The target is a replicase from Flavobacteriales.

Target sequence: MIEREYLDVNTIAKTNEMSARNVRKIINKIKHKKSKDLLYKDKLDQWQVHHLLLPEFKRKRNKIVKHYALTIDPCCDYSNKDIDEIMQFVFTQTGDENLEINYTIEKKKANNQNHIHCYIKSNQKRKLLQCVKLAFTKTNYYENDIYDLEGWKRYITKDGNPINTIKN

Starting binder: RERLRRRRFERQFRRAFRQVMKLQNEGNVAKSKGGSARTVRRYERAFERARQSFHRFFRAFLRFLREERRRRRRRR

Backbone model:
Amino acid sequence: MIEREYLDVNTIAKTNEMSARNVRKIINKIKHKKSKDLLYKDKLDQWQVHHLLLPEFKRKRNKIVKHYALTIDPCCDYSNKDIDEIMQFVFTQTGDENLEINYTIEKKKANNQNHIHCYIKSNQKRKLLQCVKLAFTKTNYYENDIYDLEGWKRYITKDGNPINTIKN
Amino acid sequence: RERLRRRRFERQFRRAFRQVMKLQNEGNVAKSKGGSARTVRRYERAFERARQSFHRFFRAFLRFLREERRRRRRRR
């Protein structure tokens, strides 16, 4: 079961060494783009921010990212085996010696199509994303930094889907 | 054996994929250098044809792998 760990504005401000005003400013930028599972107002009209969104509040000058999140929403009905082959192809075509792709495959409730959640270690992020776009034919994708890798792992496995790993 | 056929398929679609990447890069360079609209459209059409060709090869490869798995099950 996924723990839902939410932080209020003041906690985020203290943790990230920024003003509460700046925290609210960032929330206002992203509030329409994020699921209510990750960002909502409680009964006291206070913002509750899931810890997976903490990368949105990072200071730009000191950002160090070991892994990044990638969600791939293919526009085609690929089987799990098709996705495994496509991910292997992406791995080989990116040509990054330090590449590690970790992914789960999950059926989307709305259209019963498979989509992919990843956490990835890469020196060539741009090239990997280019390969993903070309290999999946038509796809939507979402990419962001990971603040809490263990939290992301729990999120992408919440329905019991195994993590598949491709690395050298 | 089947590894040889698999490698032949892999060379085919990998070559097609390199062509797609080449055309995308050349088109981006032409745009950045202020190439004419006619020149840019030529690169975009070539890229789209190459991309479609790559997808045909790659889908054929995925079908080959599915057939290979079915043949292995029948032998058991």

All structures and binding effects described here come from computation, not measurement.

## Step 1: F17H+R59I

On the binder's first helix, F17 packs against the target's F89, Q93, C131 and L134. On its second, R59 grazes target T137. Here F17H+R59I lowers predicted binding, so the starting design remains the parent, the best design so far. The variant has no reliable pose. A polar histidine may suit this mostly hydrophobic patch poorly, but the step cannot separate the two mutations.

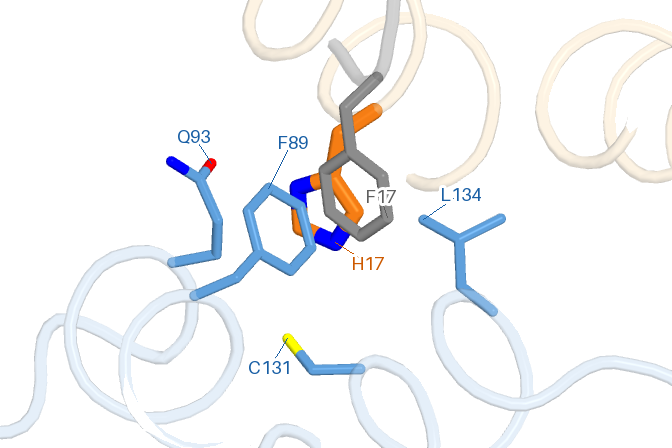
F17H beside target F89, Q93, C131 and L134, with the old side chain gray, the new one orange and target residues blue. Throughout, dashed lines are the polar contacts of just the one model drawn; a bond that most other predictions lack is treated as absent in the text.

## Step 2: F17Q

This mutation alone replaces the same ring, which lies against target F89, Q93, C131 and L134. When F17Q is modeled, the complex is destabilized, and the parent stays. No convincing pose emerges. Glutamine is flexible and polar, so it probably cannot replace the flat hydrophobic face of phenylalanine.

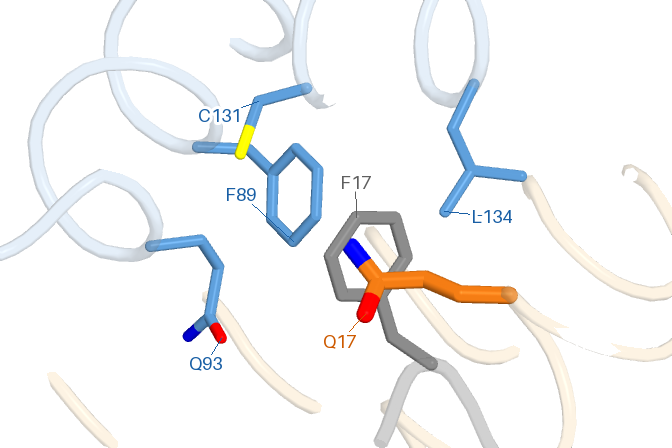
F17Q with target F89, Q93, C131 and L134.

## Step 3: R14S+L62A

Binder R14 brushes target F89, T92 and Q93, while L62, on the second helix, rests against target D82 and E85. R14S+L62A is expected to weaken binding and is dropped. The binder's placement becomes uncertain. Both side chains shrink, so lost packing at either site could be responsible.

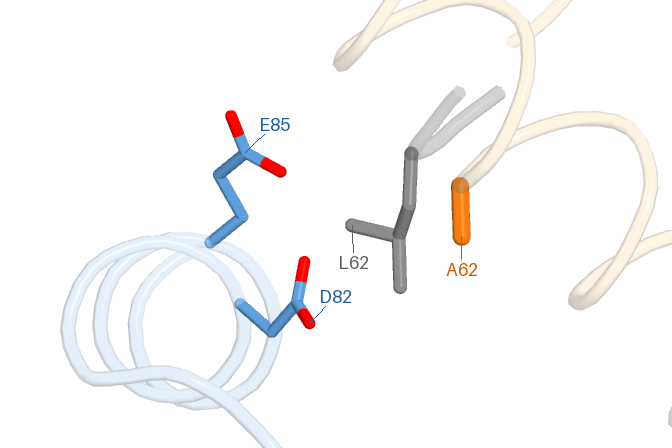
L62A with target D82 and E85.

## Step 4: F54M+L62F

On the binder's second helix, F54 packs against target F89, and L62 against D82 and E85. The F54M+L62F variant loses predicted affinity and is set aside. With no dependable pose, there are no contacts to explain why. Removing the ring at 54 or adding bulk at 62 could each be costly.

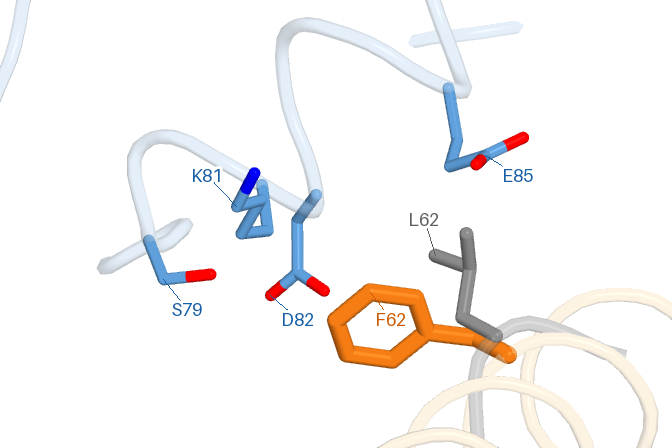
L62F laid onto the parent's pose, with target S79, K81, D82 and E85.

## Step 5: F13L+F58W

Binder F13 touches target F89 from the first helix, and F58 meets I86 and F89 from the second. For binding the target, F13L+F58W is predicted to be superior to the parent, which it replaces.

L13 and W58 keep those contacts, and W58 adds a hydrogen bond to the backbone of target A135. Elsewhere, binder F47 leaves L134 and binder L62 leaves D82. Tryptophan offers both a broad ring and an NH donor, which may help, though L13 could share the credit.

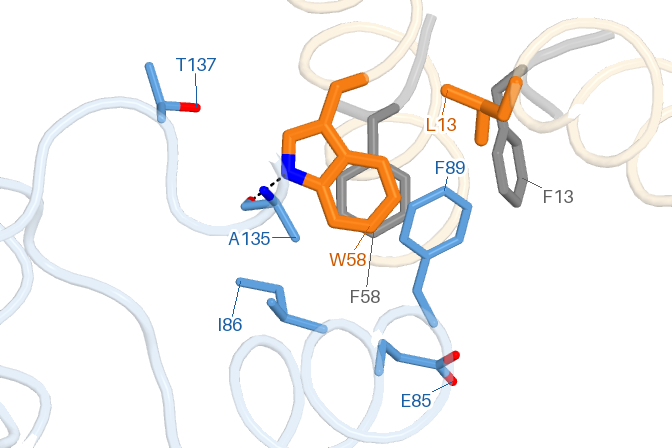
F58W and F13L with target E85, I86, F89, A135 and T137.

## Step 6: L62I

In the new parent, L62 leans on target Y78. When L62I is applied, predicted binding stays about the same, and the parent is kept. I62 only skims target D82 and I86. The position seems to tolerate a hydrophobic side chain of equal size, even with different branching.

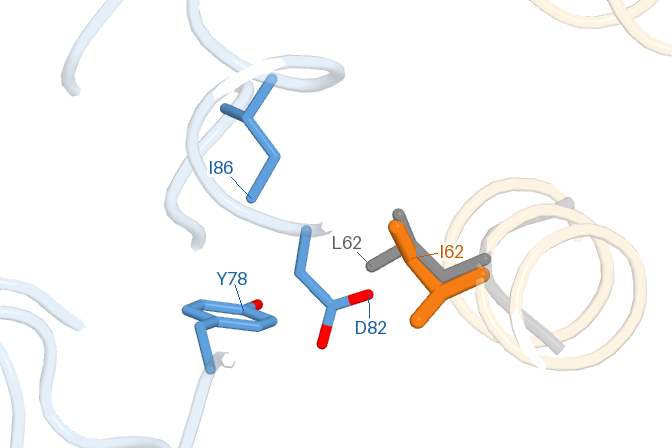
L62I with target Y78, D82 and I86.

## Step 7: F17Y

Binder F17 still sits against target F89, Q93, C131 and L134. Here F17Y keeps predicted binding steady and is not carried forward. Y17 has the same neighbors. Binder F54 gains contact with target L134, while binder Q24 loses its hydrogen bond to Q130. The shared six-membered ring probably does the work, with the hydroxyl adding little.

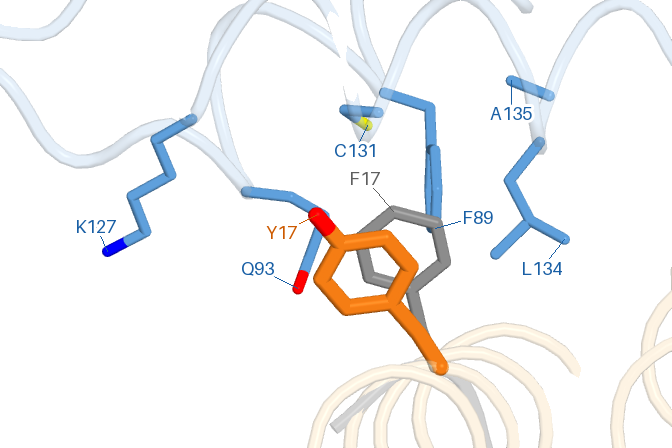
F17Y with target F89, Q93, K127, C131, L134 and A135.

## Step 8: F54Y+H55E

Binder F54 contacts target F89, and its neighbor H55 packs against and hydrogen-bonds to T137, in a target loop. When F54Y+H55E is modeled, the complex is stabilized, making this the new parent.

Y54 keeps F89, reaches A135 and T137, and hydrogen-bonds to the A135 backbone, while W58 loses its bond there. E55 makes only glancing contact with T137. On the binder's first helix, F17, M21 and Q24 gain packing against target A135, C131 and L134, respectively. Tyrosine plausibly helps by joining ring packing to a polar anchor, but its effect is not isolated from that of E55.

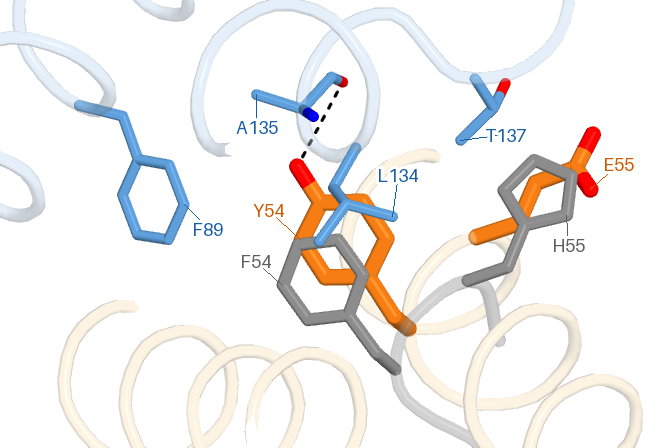
F54Y and H55E with target F89, L134, A135 and T137.

## Step 9: R51K+L62V

Binder R51 lies at the fringe of target T137, and L62 now packs against Y78 and D82. R51K+L62V is expected to weaken binding, so the parent stands.

K51 remains marginal, and V62 only grazes D82. Binder W58 loses its packing on target E85 and F89 and hydrogen-bonds to Y78 instead. Binder M21 gains contact with K127, and binder R69 forms a salt bridge with D82. The shorter valine may let the helix shift at the expense of W58's packing, although K51 could contribute.

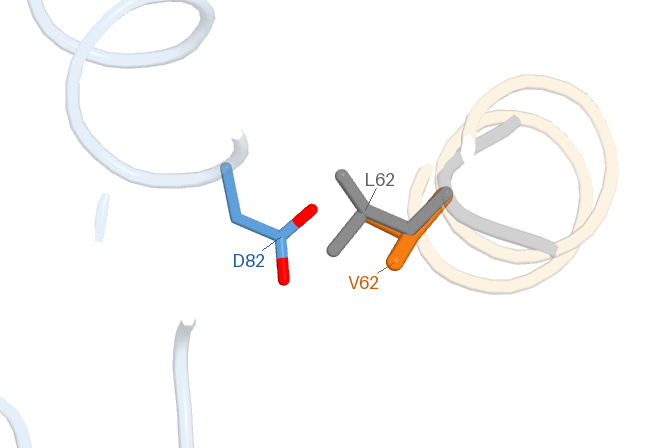
L62V with target D82, the old binder laid onto the new pose.

## Step 10: F17W+R66M

Binder F17 contacts target F89, Q93, C131, L134 and A135, while R66, late in the second helix, forms a salt bridge with D82. The F17W+R66M variant suffers a large loss of predicted affinity and is discarded. It has no trustworthy pose. Tryptophan may be too large for this site, and methionine cannot pair with an acid's charge. Either could account for the loss.

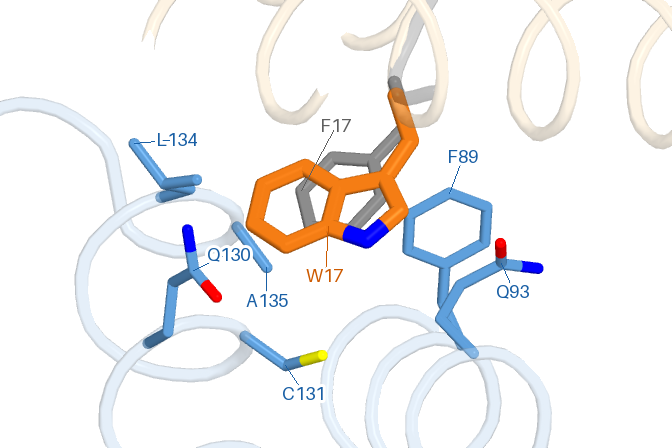
F17W laid onto the parent's pose, with target F89, Q93, Q130, C131, L134 and A135.

## Step 11: V20L

On the binder's first helix, V20 touches target L134. V20L presumably makes the binder superior to the parent in the modeled complex, and it is carried forward. L20 has the same partner, so no new contact explains the gain. Leucine's longer reach may give a snugger fit, and it generally favors a helix more than valine does.

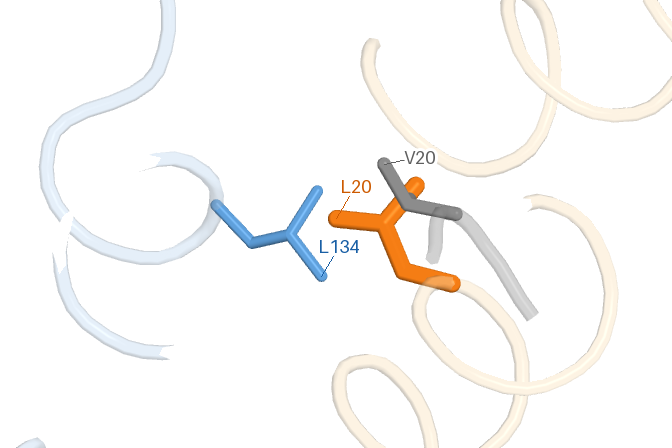
V20L with target L134.

## Step 12: Q24Y+R51Q

Binder Q24 hydrogen-bonds to target Q130 and packs against L134, while R51 just brushes T137. When Q24Y+R51Q is applied, predicted binding strengthens, and the variant becomes the parent.

Y24 keeps L134 and trades the Q130 bond for a hydrogen bond and packing with target K133. Q51 settles against T137. Tyrosine suits a lysine neighbor because its ring can cover the carbon chain while its hydroxyl bonds. Removing a positive charge near the target's lysines may also help, so neither mutation gets sole credit.

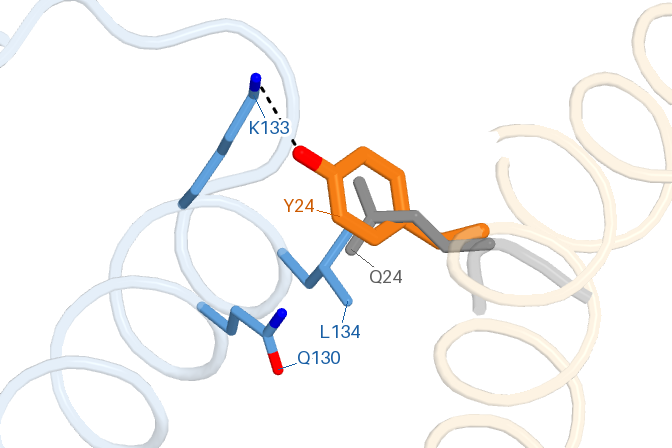
Q24Y with target Q130, K133 and L134.

## Step 13: M21S+L62E

Binder M21 lies across target Q130, C131 and L134, and L62 rests on D82 and E85. Here M21S+L62E sharply lowers predicted binding and is rejected. No credible pose is found. Serine likely leaves a gap, and glutamate would place a negative charge beside two acids, but their separate costs are unknown.

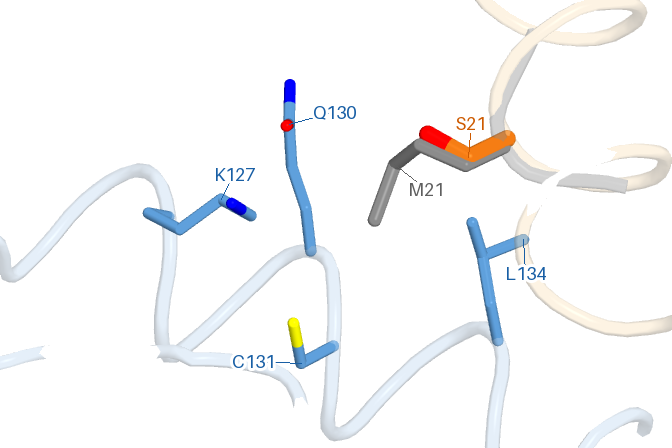
M21S laid onto the parent's pose, with target K127, Q130, C131 and L134.

## Step 14: Y54W

Binder Y54 packs against target F89, A135 and T137 and hydrogen-bonds to the A135 backbone. When Y54W is modeled, the complex is destabilized, so tyrosine stays.

W54 keeps the backbone bond and the packing on F89 and A135, but loses T137. Binder L13 also leaves F89, and binder E55 loses a hydrogen bond it makes to T137 in the parent. The larger ring probably disturbs the surrounding fit.

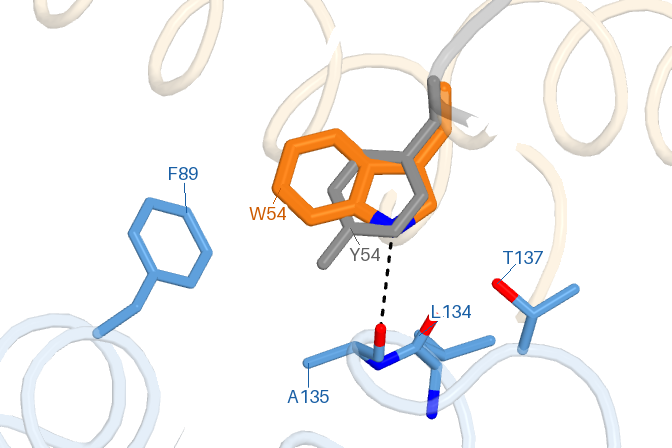
Y54W with target F89, L134, A135 and T137.

## Step 15: F17H

Histidine now comes alone, replacing the binder ring that meets target F89, Q93, C131, L134 and A135. F17H is expected to weaken binding greatly and is not kept. The variant has no reliable pose. Given the glutamine and tyrosine results, aromaticity alone seems insufficient, and the ring probably needs a hydrophobic face.

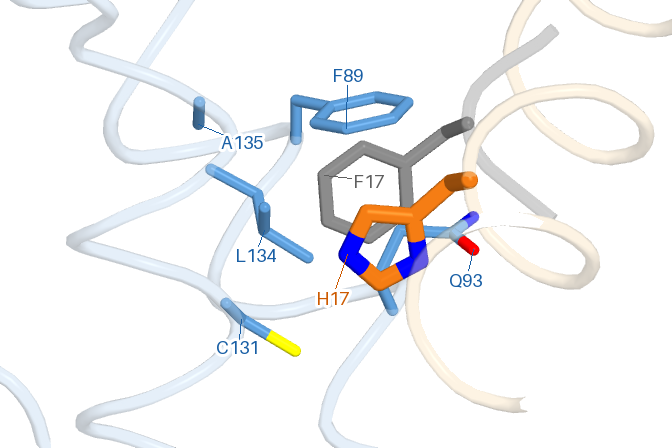
F17H with target F89, Q93, C131, L134 and A135.

## The resulting design

The best design comes from step 12 and carries F13L+V20L+Q24Y+R51Q+F54Y+H55E+F58W. It is predicted to bind far better than the start, with a confidently modeled interface.

Final binder: RERLRRRRFERQLRRAFRQLMKLYNEGNVAKSKGGSARTVRRYERAFERAQQSYERFWRAFLRFLREERRRRRRRR

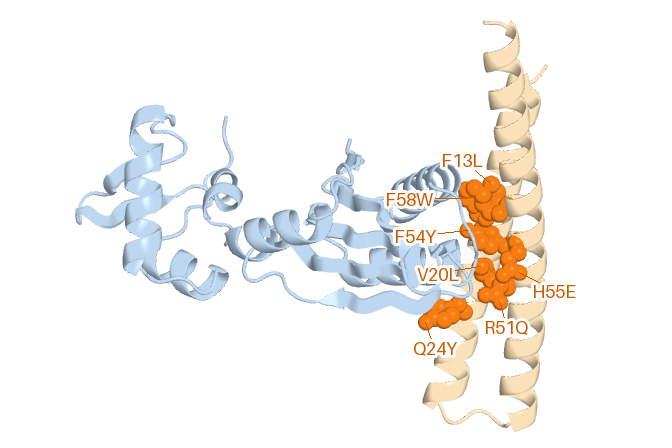
The final complex, with the target pale blue, the binder pale orange and side chains that differ from the start as orange spheres.

## What this target wants

The predictions favor hydrophobic cover for target F89 and L134. Binder position 17 bridges them and takes phenylalanine or tyrosine. L13 and W58 also pack on F89, while L20 and M21 cover L134, with leucine preferred over valine at 20.

At the edges, the favored designs combine packing with hydrogen bonds: binder Y54 to the target's A135 backbone, Y24 to K133, and E55 to T137, which Q51 also touches. These residues arrived in pairs, so their individual worth is less certain. By the target's acidic D82 and E85, the model supports leucine or isoleucine at binder position 62 and shows salt bridges from binder R66 and R6, respectively.

The predictions argue against histidine or glutamine at 17 and tryptophan at 54. Paired mutations suggest further caution about tryptophan at 17, shrinking M21, removing the charge at 66, and making 62 smaller, bulkier or acidic.